# Reshaping a nanobody on the helical face of Alba

The surface covered by this nanobody was mostly helical: a strip of hydrophobic side chains, with lysines toward one end and a histidine and a glutamate toward the other. It belonged to the target, the DNA/RNA-binding protein Alba from a Thermoprotei archaeon.

Target sequence: MESGNTVYIGKKPIIKYILACITLFHEGLNKITIKARGRSIERAINVVESLRKYYMSDIKVHDVRLGSEIVRSINGEPRRVSTITIYLIRNST

Starting nanobody: QVQLVESGGGLVQAGGSLRLSCAASGSISRFLITGWYRQAPGKERELVAAIVSGRIPLYADSVKGRFTISRDNAKNTVYLQMNSLKPEDTAVYYCNFAERFNVDNEDPPGTYWGKGTPVTVSS

Predicted starting complex, target first:
Amino acid sequence: MESGNTVYIGKKPIIKYILACITLFHEGLNKITIKARGRSIERAINVVESLRKYYMSDIKVHDVRLGSEIVRSINGEPRRVSTITIYLIRNST
Amino acid sequence: QVQLVESGGGLVQAGGSLRLSCAASGSISRFLITGWYRQAPGKERELVAAIVSGRIPLYADSVKGRFTISRDNAKNTVYLQMNSLKPEDTAVYYCNFAERFNVDNEDPPGTYWGKGTPVTVSS
Repeated sequence: MESGNTVYIGKKPIIKYILACITLFHEGLNKITIKARGRSIERAINVVESLRKYYMSDIKVHDVRLGSEIVRSINGEPRRVSTITIYLIRNST
Repeated sequence: QVQLVESGGGLVQAGGSLRLSCAASGSISRFLITGWYRQAPGKERELVAAIVSGRIPLYADSVKGRFTISRDNAKNTVYLQMNSLKPEDTAVYYCNFAERFNVDNEDPPGTYWGKGTPVTVSS
């Protein structure tokens, strides 16, 4: 899912989230936000690390915020899931 | 209006190589993304490789190290060199040129697709 300057990491192949991030920066954004929850958190870390290491070395992790939220399971019961928010900035030279 | 013409597909034995070409009817410099998708029977279309901003190549994990994407702006052509082919690479390969990418909508205005070129890798 993608909304404005935020990319929500889900179950799609990681390359698509990397491509989305590259696109947002090349369209002129200097800051983007990566959000993930539950099992997608590891995938979000992989997206950010691959982006910075292999594709855009001028991108820096500005901040990382950890949290949780209440979601409803398939049977409707509330449960807490972990969340991560990663703020990326592109440094101009 | 841009037309994309694919070539280079066919039948190859496992371990072999193929080179796909995608020639555009006009300048490709305006496209942020030029690349290749593939679709095997019964599967969703998947991104294989792309060049972003004319210079940044990226690859699906399944093809990294085996496939190489390149671009010739003078010929308005994008290539996919496929080495060490495996039966799981069997699919119809589509070239894709796009002015932008959105993970939720891969067919926005300014997006063009080739008709597809089949690739079959036999064991």

All structures and changes in binding were computed, and none was checked by experiment. Each mutant was built on the best design so far, the baseline, and compared with it. Numbering runs sequentially along each chain, without an antibody scheme, and residues are the binder's unless assigned to the target.

## CDR3 and the two ends of the site

The first mutant was R100K+V103N. R100 formed a salt bridge with target E27, while V103 lay against target M1, K16 and Y17 and made backbone hydrogen bonds to target E2 and K12. With these swaps, predicted binding went down.

K100 found no lasting partner, and N103 kept only the bond to target K12. Lysine's shorter reach and asparagine's polarity may both have cost something. The starting design remained the baseline.

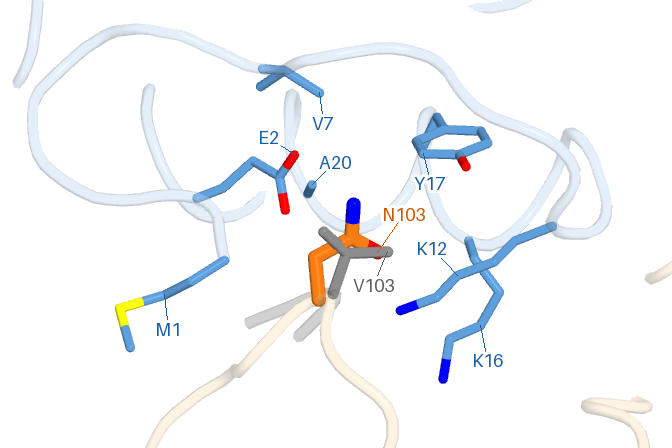
V103N near target K12, K16 and Y17, with the old side chain gray, the new one orange and target residues blue. Dashes in these pictures mark polar contacts in a single prediction; the text counts only contacts that most of the models share.

Next came L32E+R55F+I56N+V103L. L32 touched target T23, R55 sat near the like-charged target R90, I56 rested on target Y55, and V103 lay as before. For this mutant, modelled association was favored over the baseline, and all four swaps were kept.

E32 hydrogen-bonded to target H26, F55 covered target I22, H26 and M56, and N56 bonded to the backbone of target Y54. L103 spread farther than valine, reaching target A20. Added hydrogen bonds and broader packing plausibly helped, though no single swap could be credited.

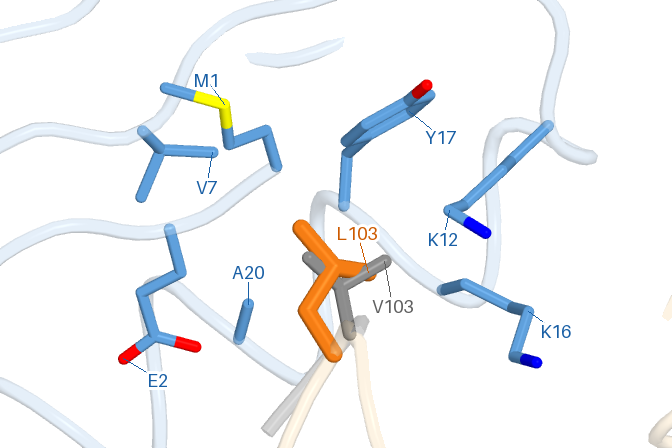
V103L beside target K12, K16, Y17 and A20.

F101Y+N102Y changed neighbors in CDR3. F101 lay across target K16, L19, A20 and T23, whereas N102 only grazed target E2. The computed result was tighter binding, and the pair joined the baseline.

Y101 touched just target L19 and A20, Y102 still only grazed target E2, and framework L47 gained contact with target K16. These contacts did not clearly explain the gain.

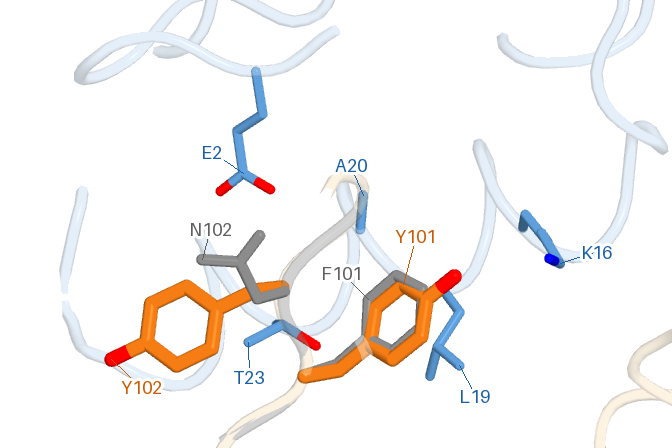
F101Y+N102Y with target E2, K16, L19, A20 and T23.

## The hydrophobic strip and its borders

V52Y+Y101L altered V52, which touched target I22 and H26, and Y101, which covered target L19 and A20. Basically, the pair pushed predicted binding sharply downward.

The binder could no longer be placed reliably, so its new contacts were unknown. Crowding at 52 or loss of the ring at 101 could have been responsible.

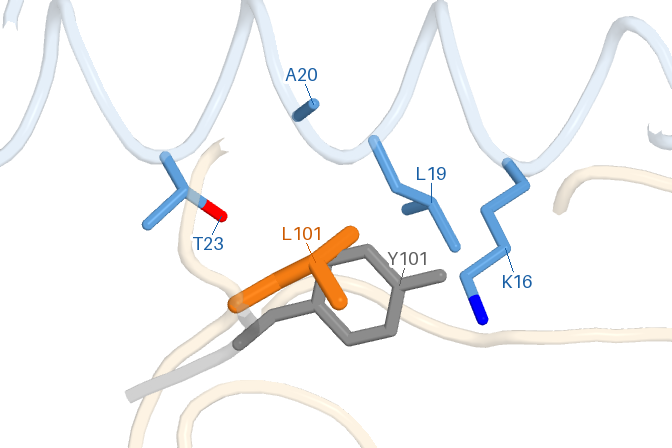
Y101L with target K16, L19, A20 and T23.

F55R+N56I+L103F+D107E restored two starting residues and altered CDR3. F55 covered target I22, H26 and M56, N56 bonded to target Y54, L103 packed around target K16 and Y17, and D107 had no regular partner. Here is what the set did in the prediction: it lowered affinity greatly.

No dependable complex emerged. Isoleucine cannot make a side-chain hydrogen bond, and phenylalanine may have been too bulky at 103, but the effects could not be separated.

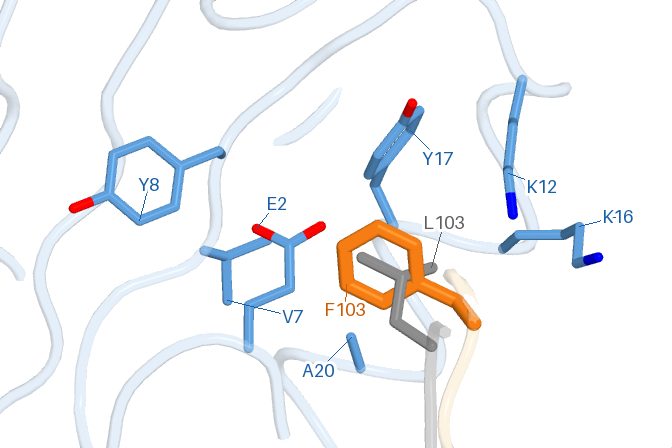
L103F among target V7, K12, K16, Y17 and A20.

Y101F alone removed the hydroxyl from the ring lying on target L19 and A20. I'd call the predicted result about neutral for binding, and Y101 stayed.

F101 kept both contacts and added target K16, while L103 lost a backbone hydrogen bond to target E2. The hydroxyl seemed dispensable in this background, suggesting that N102Y had supplied the earlier gain despite its faint contact.

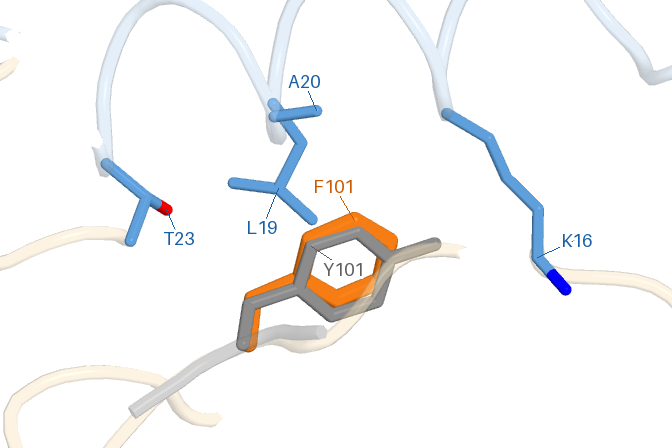
Y101F beside target K16, L19, A20 and T23.

## CDR2 and the edges of the site

F55R, now by itself, replaced the ring covering target I22, H26 and M56. With this swap, predicted binding went up, and R55 entered the baseline.

Arginine packed against target H26 and M56 and hydrogen-bonded to target H26 and the backbone of target Y55. P57 also gained a backbone bond to target Y55, N56 settled against target Y54, and I33 regained target L19. This network apparently outweighed repulsion from target R90. The starting arginine had lacked these bonds, so a residue can be worth retrying after its neighbors change.

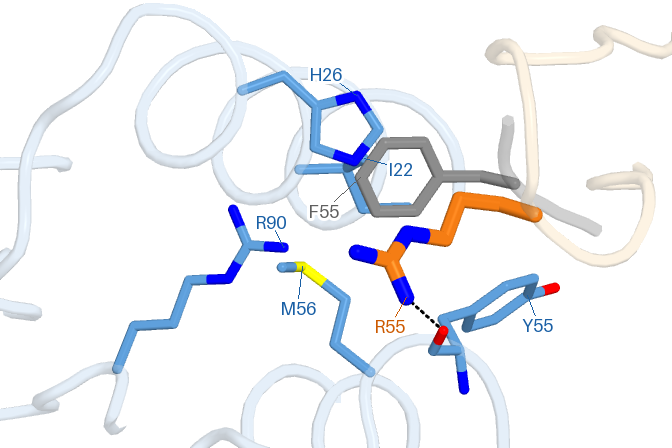
F55R with target I22, H26, Y55, M56 and R90.

I33T+N56S+Y59R+E106D involved all three CDRs. I33 touched target L19 and T23, N56 bonded to target Y54, Y59 brushed target I15 and Y55, and E106 formed a salt bridge with target K16. Modelled association was strongly disfavored relative to the baseline.

The binding geometry was uncertain. Three swaps shortened contacting side chains, so lost reach was one possible cause.

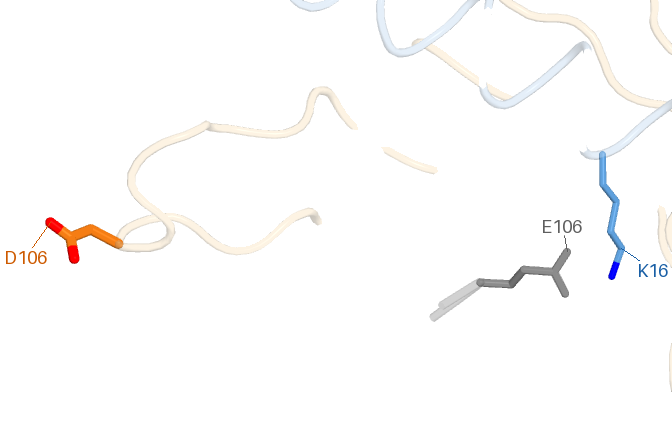
E106D and target K16, with the mutant laid onto the earlier design's pose.

## Position 101 and the center of the site

Y101F was tried again, now alongside R55, with Y101 still resting on target L19 and A20. The calculation gave much weaker binding.

F101 kept those contacts and added target T23, but R55 lost its hold on target H26 and its bond to target Y55. The hydroxyl may have influenced how the whole binder sat. A swap that was neutral in one baseline proved costly in the next.

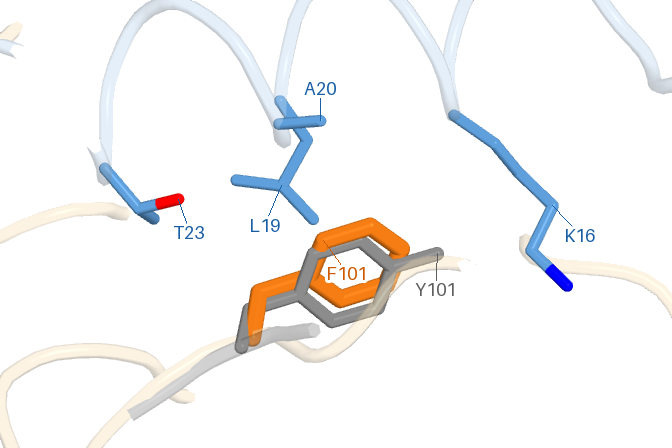
Y101F near target K16, L19, A20 and T23.

Y59R+Y101N replaced one tyrosine skimming target I15 and Y55 and another covering target L19 and A20. In short, this drove expected binding far downward.

The model offered no trustworthy arrangement. Small, polar asparagine probably covered the hydrophobic patch poorly, although the new charge at 59 could also have mattered.

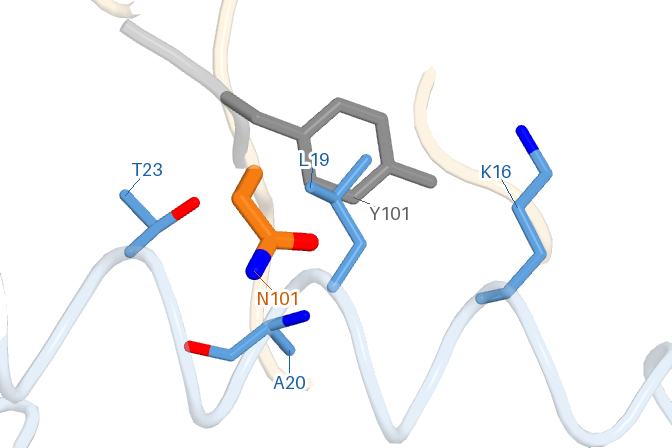
Y101N with target K16, L19, A20 and T23.

Y101F+L103Q changed the ring over target L19 and A20 and the leucine against target K12, K16, Y17 and A20. Here is what the pair did: it cut predicted affinity steeply.

New contacts could not be assigned. Glutamine's amide may have suited this packing site poorly, but Y101F had already been very costly alone.

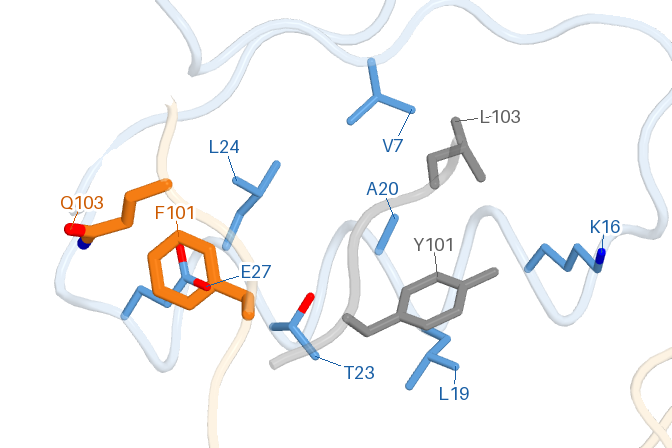
L103Q+Y101F laid onto the earlier design's pose, with target V7, K16, L19, A20 and T23.

L58T+Y59L+Y101F+L103K revisited those two positions and the lightly engaged Y59, and also changed L58, which nestled among target I15, I18, L19, I22 and Y55. I'd call this mutant a heavy loser in the binding prediction.

Its placement remained unresolved. Threonine would offer less hydrophobic surface at 58, and lysine at 103 might be repelled by the target's lysines, but Y101F again clouded the reading.

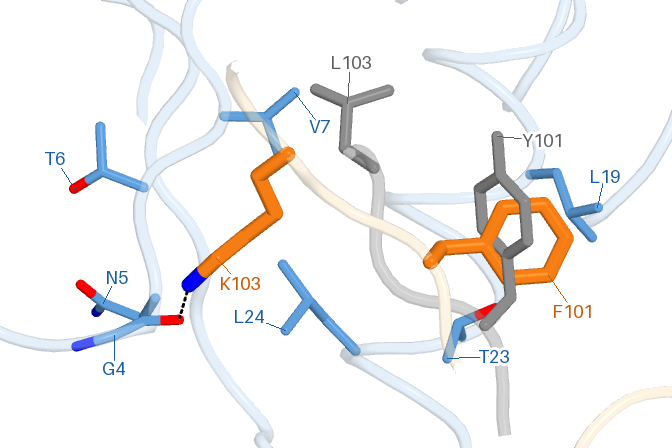
L103K+Y101F with target V7, L19, T23 and L24.

Y101F+P108L paired the same swap over target L19 and A20 with one at a proline that made no persistent contact. When both were made, computed binding went down.

L108 was likewise unengaged. F101 added target K16 and R100 reached target T23, but N56 lost its packing on target Y54 and P57 its bond to target Y55. Once more, F101 came with a loosened CDR2, which may explain the decline.

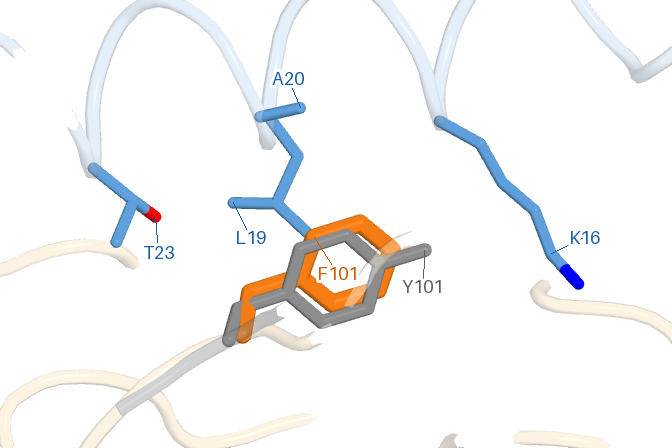
Y101F alongside target K16, L19, A20 and T23.

## CDR2 and CDR3 along the helices

L58V+Y101Q shortened the leucine seated among target I15, I18, L19, I22 and Y55 and replaced the ring on target L19 and A20. Predicted association was heavily disfavored against the baseline.

No binding mode could be trusted. Both swaps plausibly thinned the hydrophobic cover around target L19, and neither was tested alone.

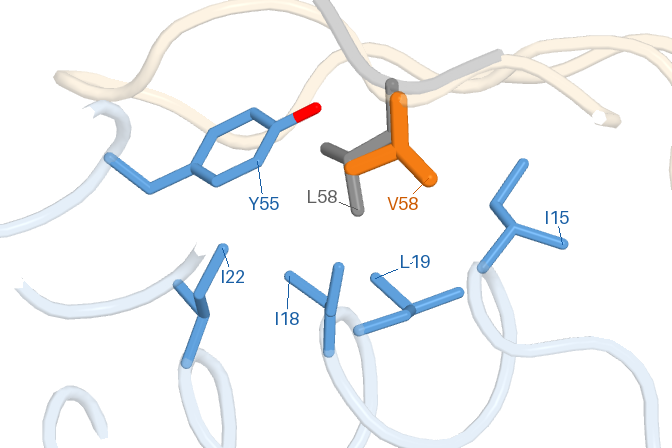
L58V laid onto the earlier design's pose, with target I15, I18, L19, I22 and Y55.

V52Y alone enlarged a valine that now touched only target I22. The computed outcome was far weaker binding.

The structure was too uncertain to read, but the likeliest inference was that tyrosine did not fit. This swap might therefore have sufficed for the earlier loss with V52Y+Y101L.

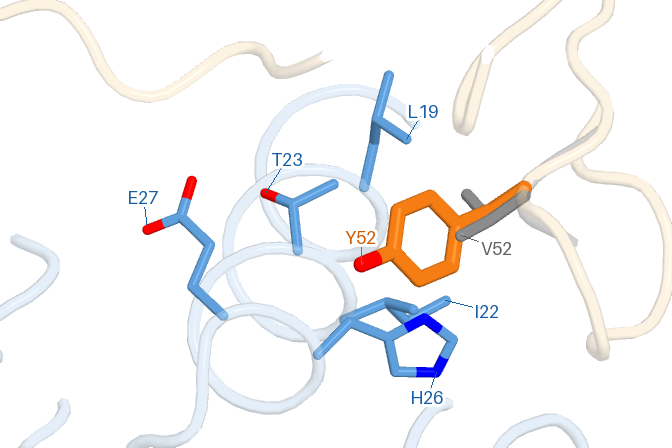
V52Y laid onto the earlier design's pose, with target L19, I22, T23 and H26.

S53T+R100P changed a serine just brushing target H26 and the arginine paired with target E27. Basically, modelled binding was pushed a long way down.

No convincing complex was found. Proline cannot form the salt bridge and may have distorted CDR3, though a contribution from S53T was not excluded.

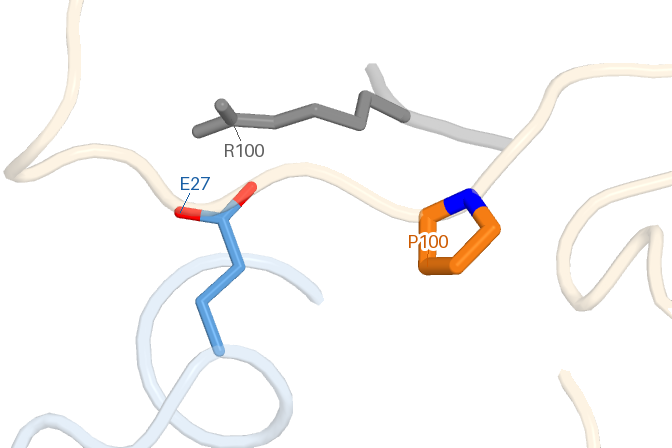
R100P laid onto the earlier design's pose, with target E27.

P57I replaced the proline whose backbone hydrogen-bonded to target Y55. Here is what it did to the binder: it lowered predicted affinity by a wide margin.

I57 only skimmed target Y55. E32 and R55 lost their hydrogen bonds to target H26, although N56 gained one, and E32 now lay against target T23 and near the like-charged target E27. Proline's rigidity had probably helped organize this edge.

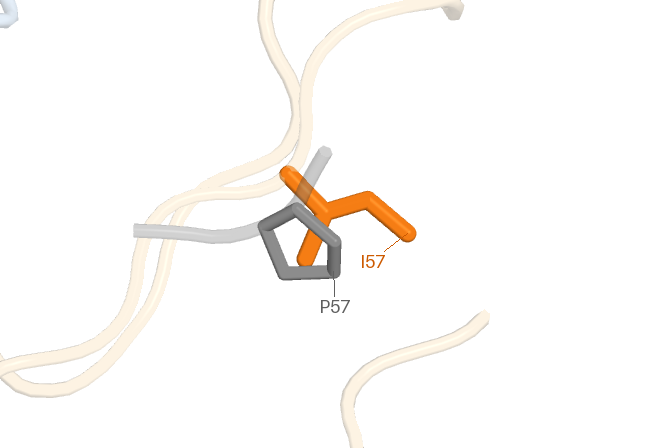
P57I, with no target residue close enough to be drawn.

## The interface as a whole

The best design was the baseline established by F55R, predicted to bind far better than the start. It carried L32E+I56N+F101Y+N102Y+V103L, with position 55 back at its original arginine.

Final sequence: QVQLVESGGGLVQAGGSLRLSCAASGSISRFEITGWYRQAPGKERELVAAIVSGRNPLYADSVKGRFTISRDNAKNTVYLQMNSLKPEDTAVYYCNFAERYYLDNEDPPGTYWGKGTPVTVSS

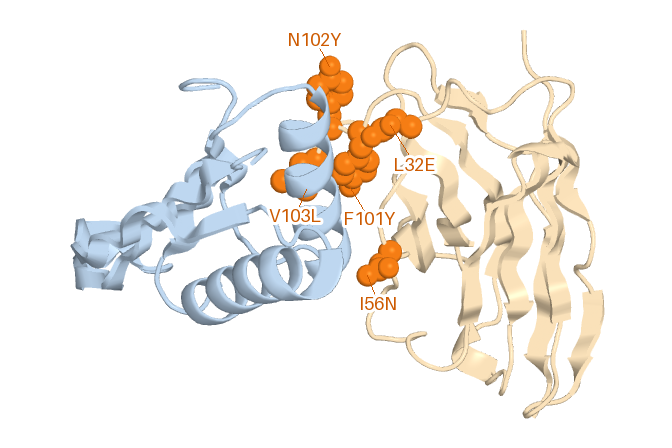
The final complex, with the target pale blue, the binder pale orange and side chains that differ from the start as orange spheres.

The predictions favored hydrophobic cover for the strip around target I15, L19 and I22, supplied by I33, L47, a compact V52 and the broadly packed L58. In CDR3, they favored tyrosine at 101 over target L19 and A20, once R55 was present, and leucine at 103 against target K16 and Y17. Y102 appeared helpful for reasons its contacts did not reveal.

At the edges, the favored design used polar partners: E32 and R55 for target H26, N56 and the P57 backbone for target Y54 and Y55, and the long, charged R100 and E106 for target E27 and K16.

The clearest things to avoid, each predicted from a single swap, were a bulky ring at 52, isoleucine in place of P57, and phenylalanine at 101 alongside R55. Combined swaps also argued, less decisively, against shortening L58, putting polar side chains at 103, or giving up the ring at 101 or the salt bridge at 100.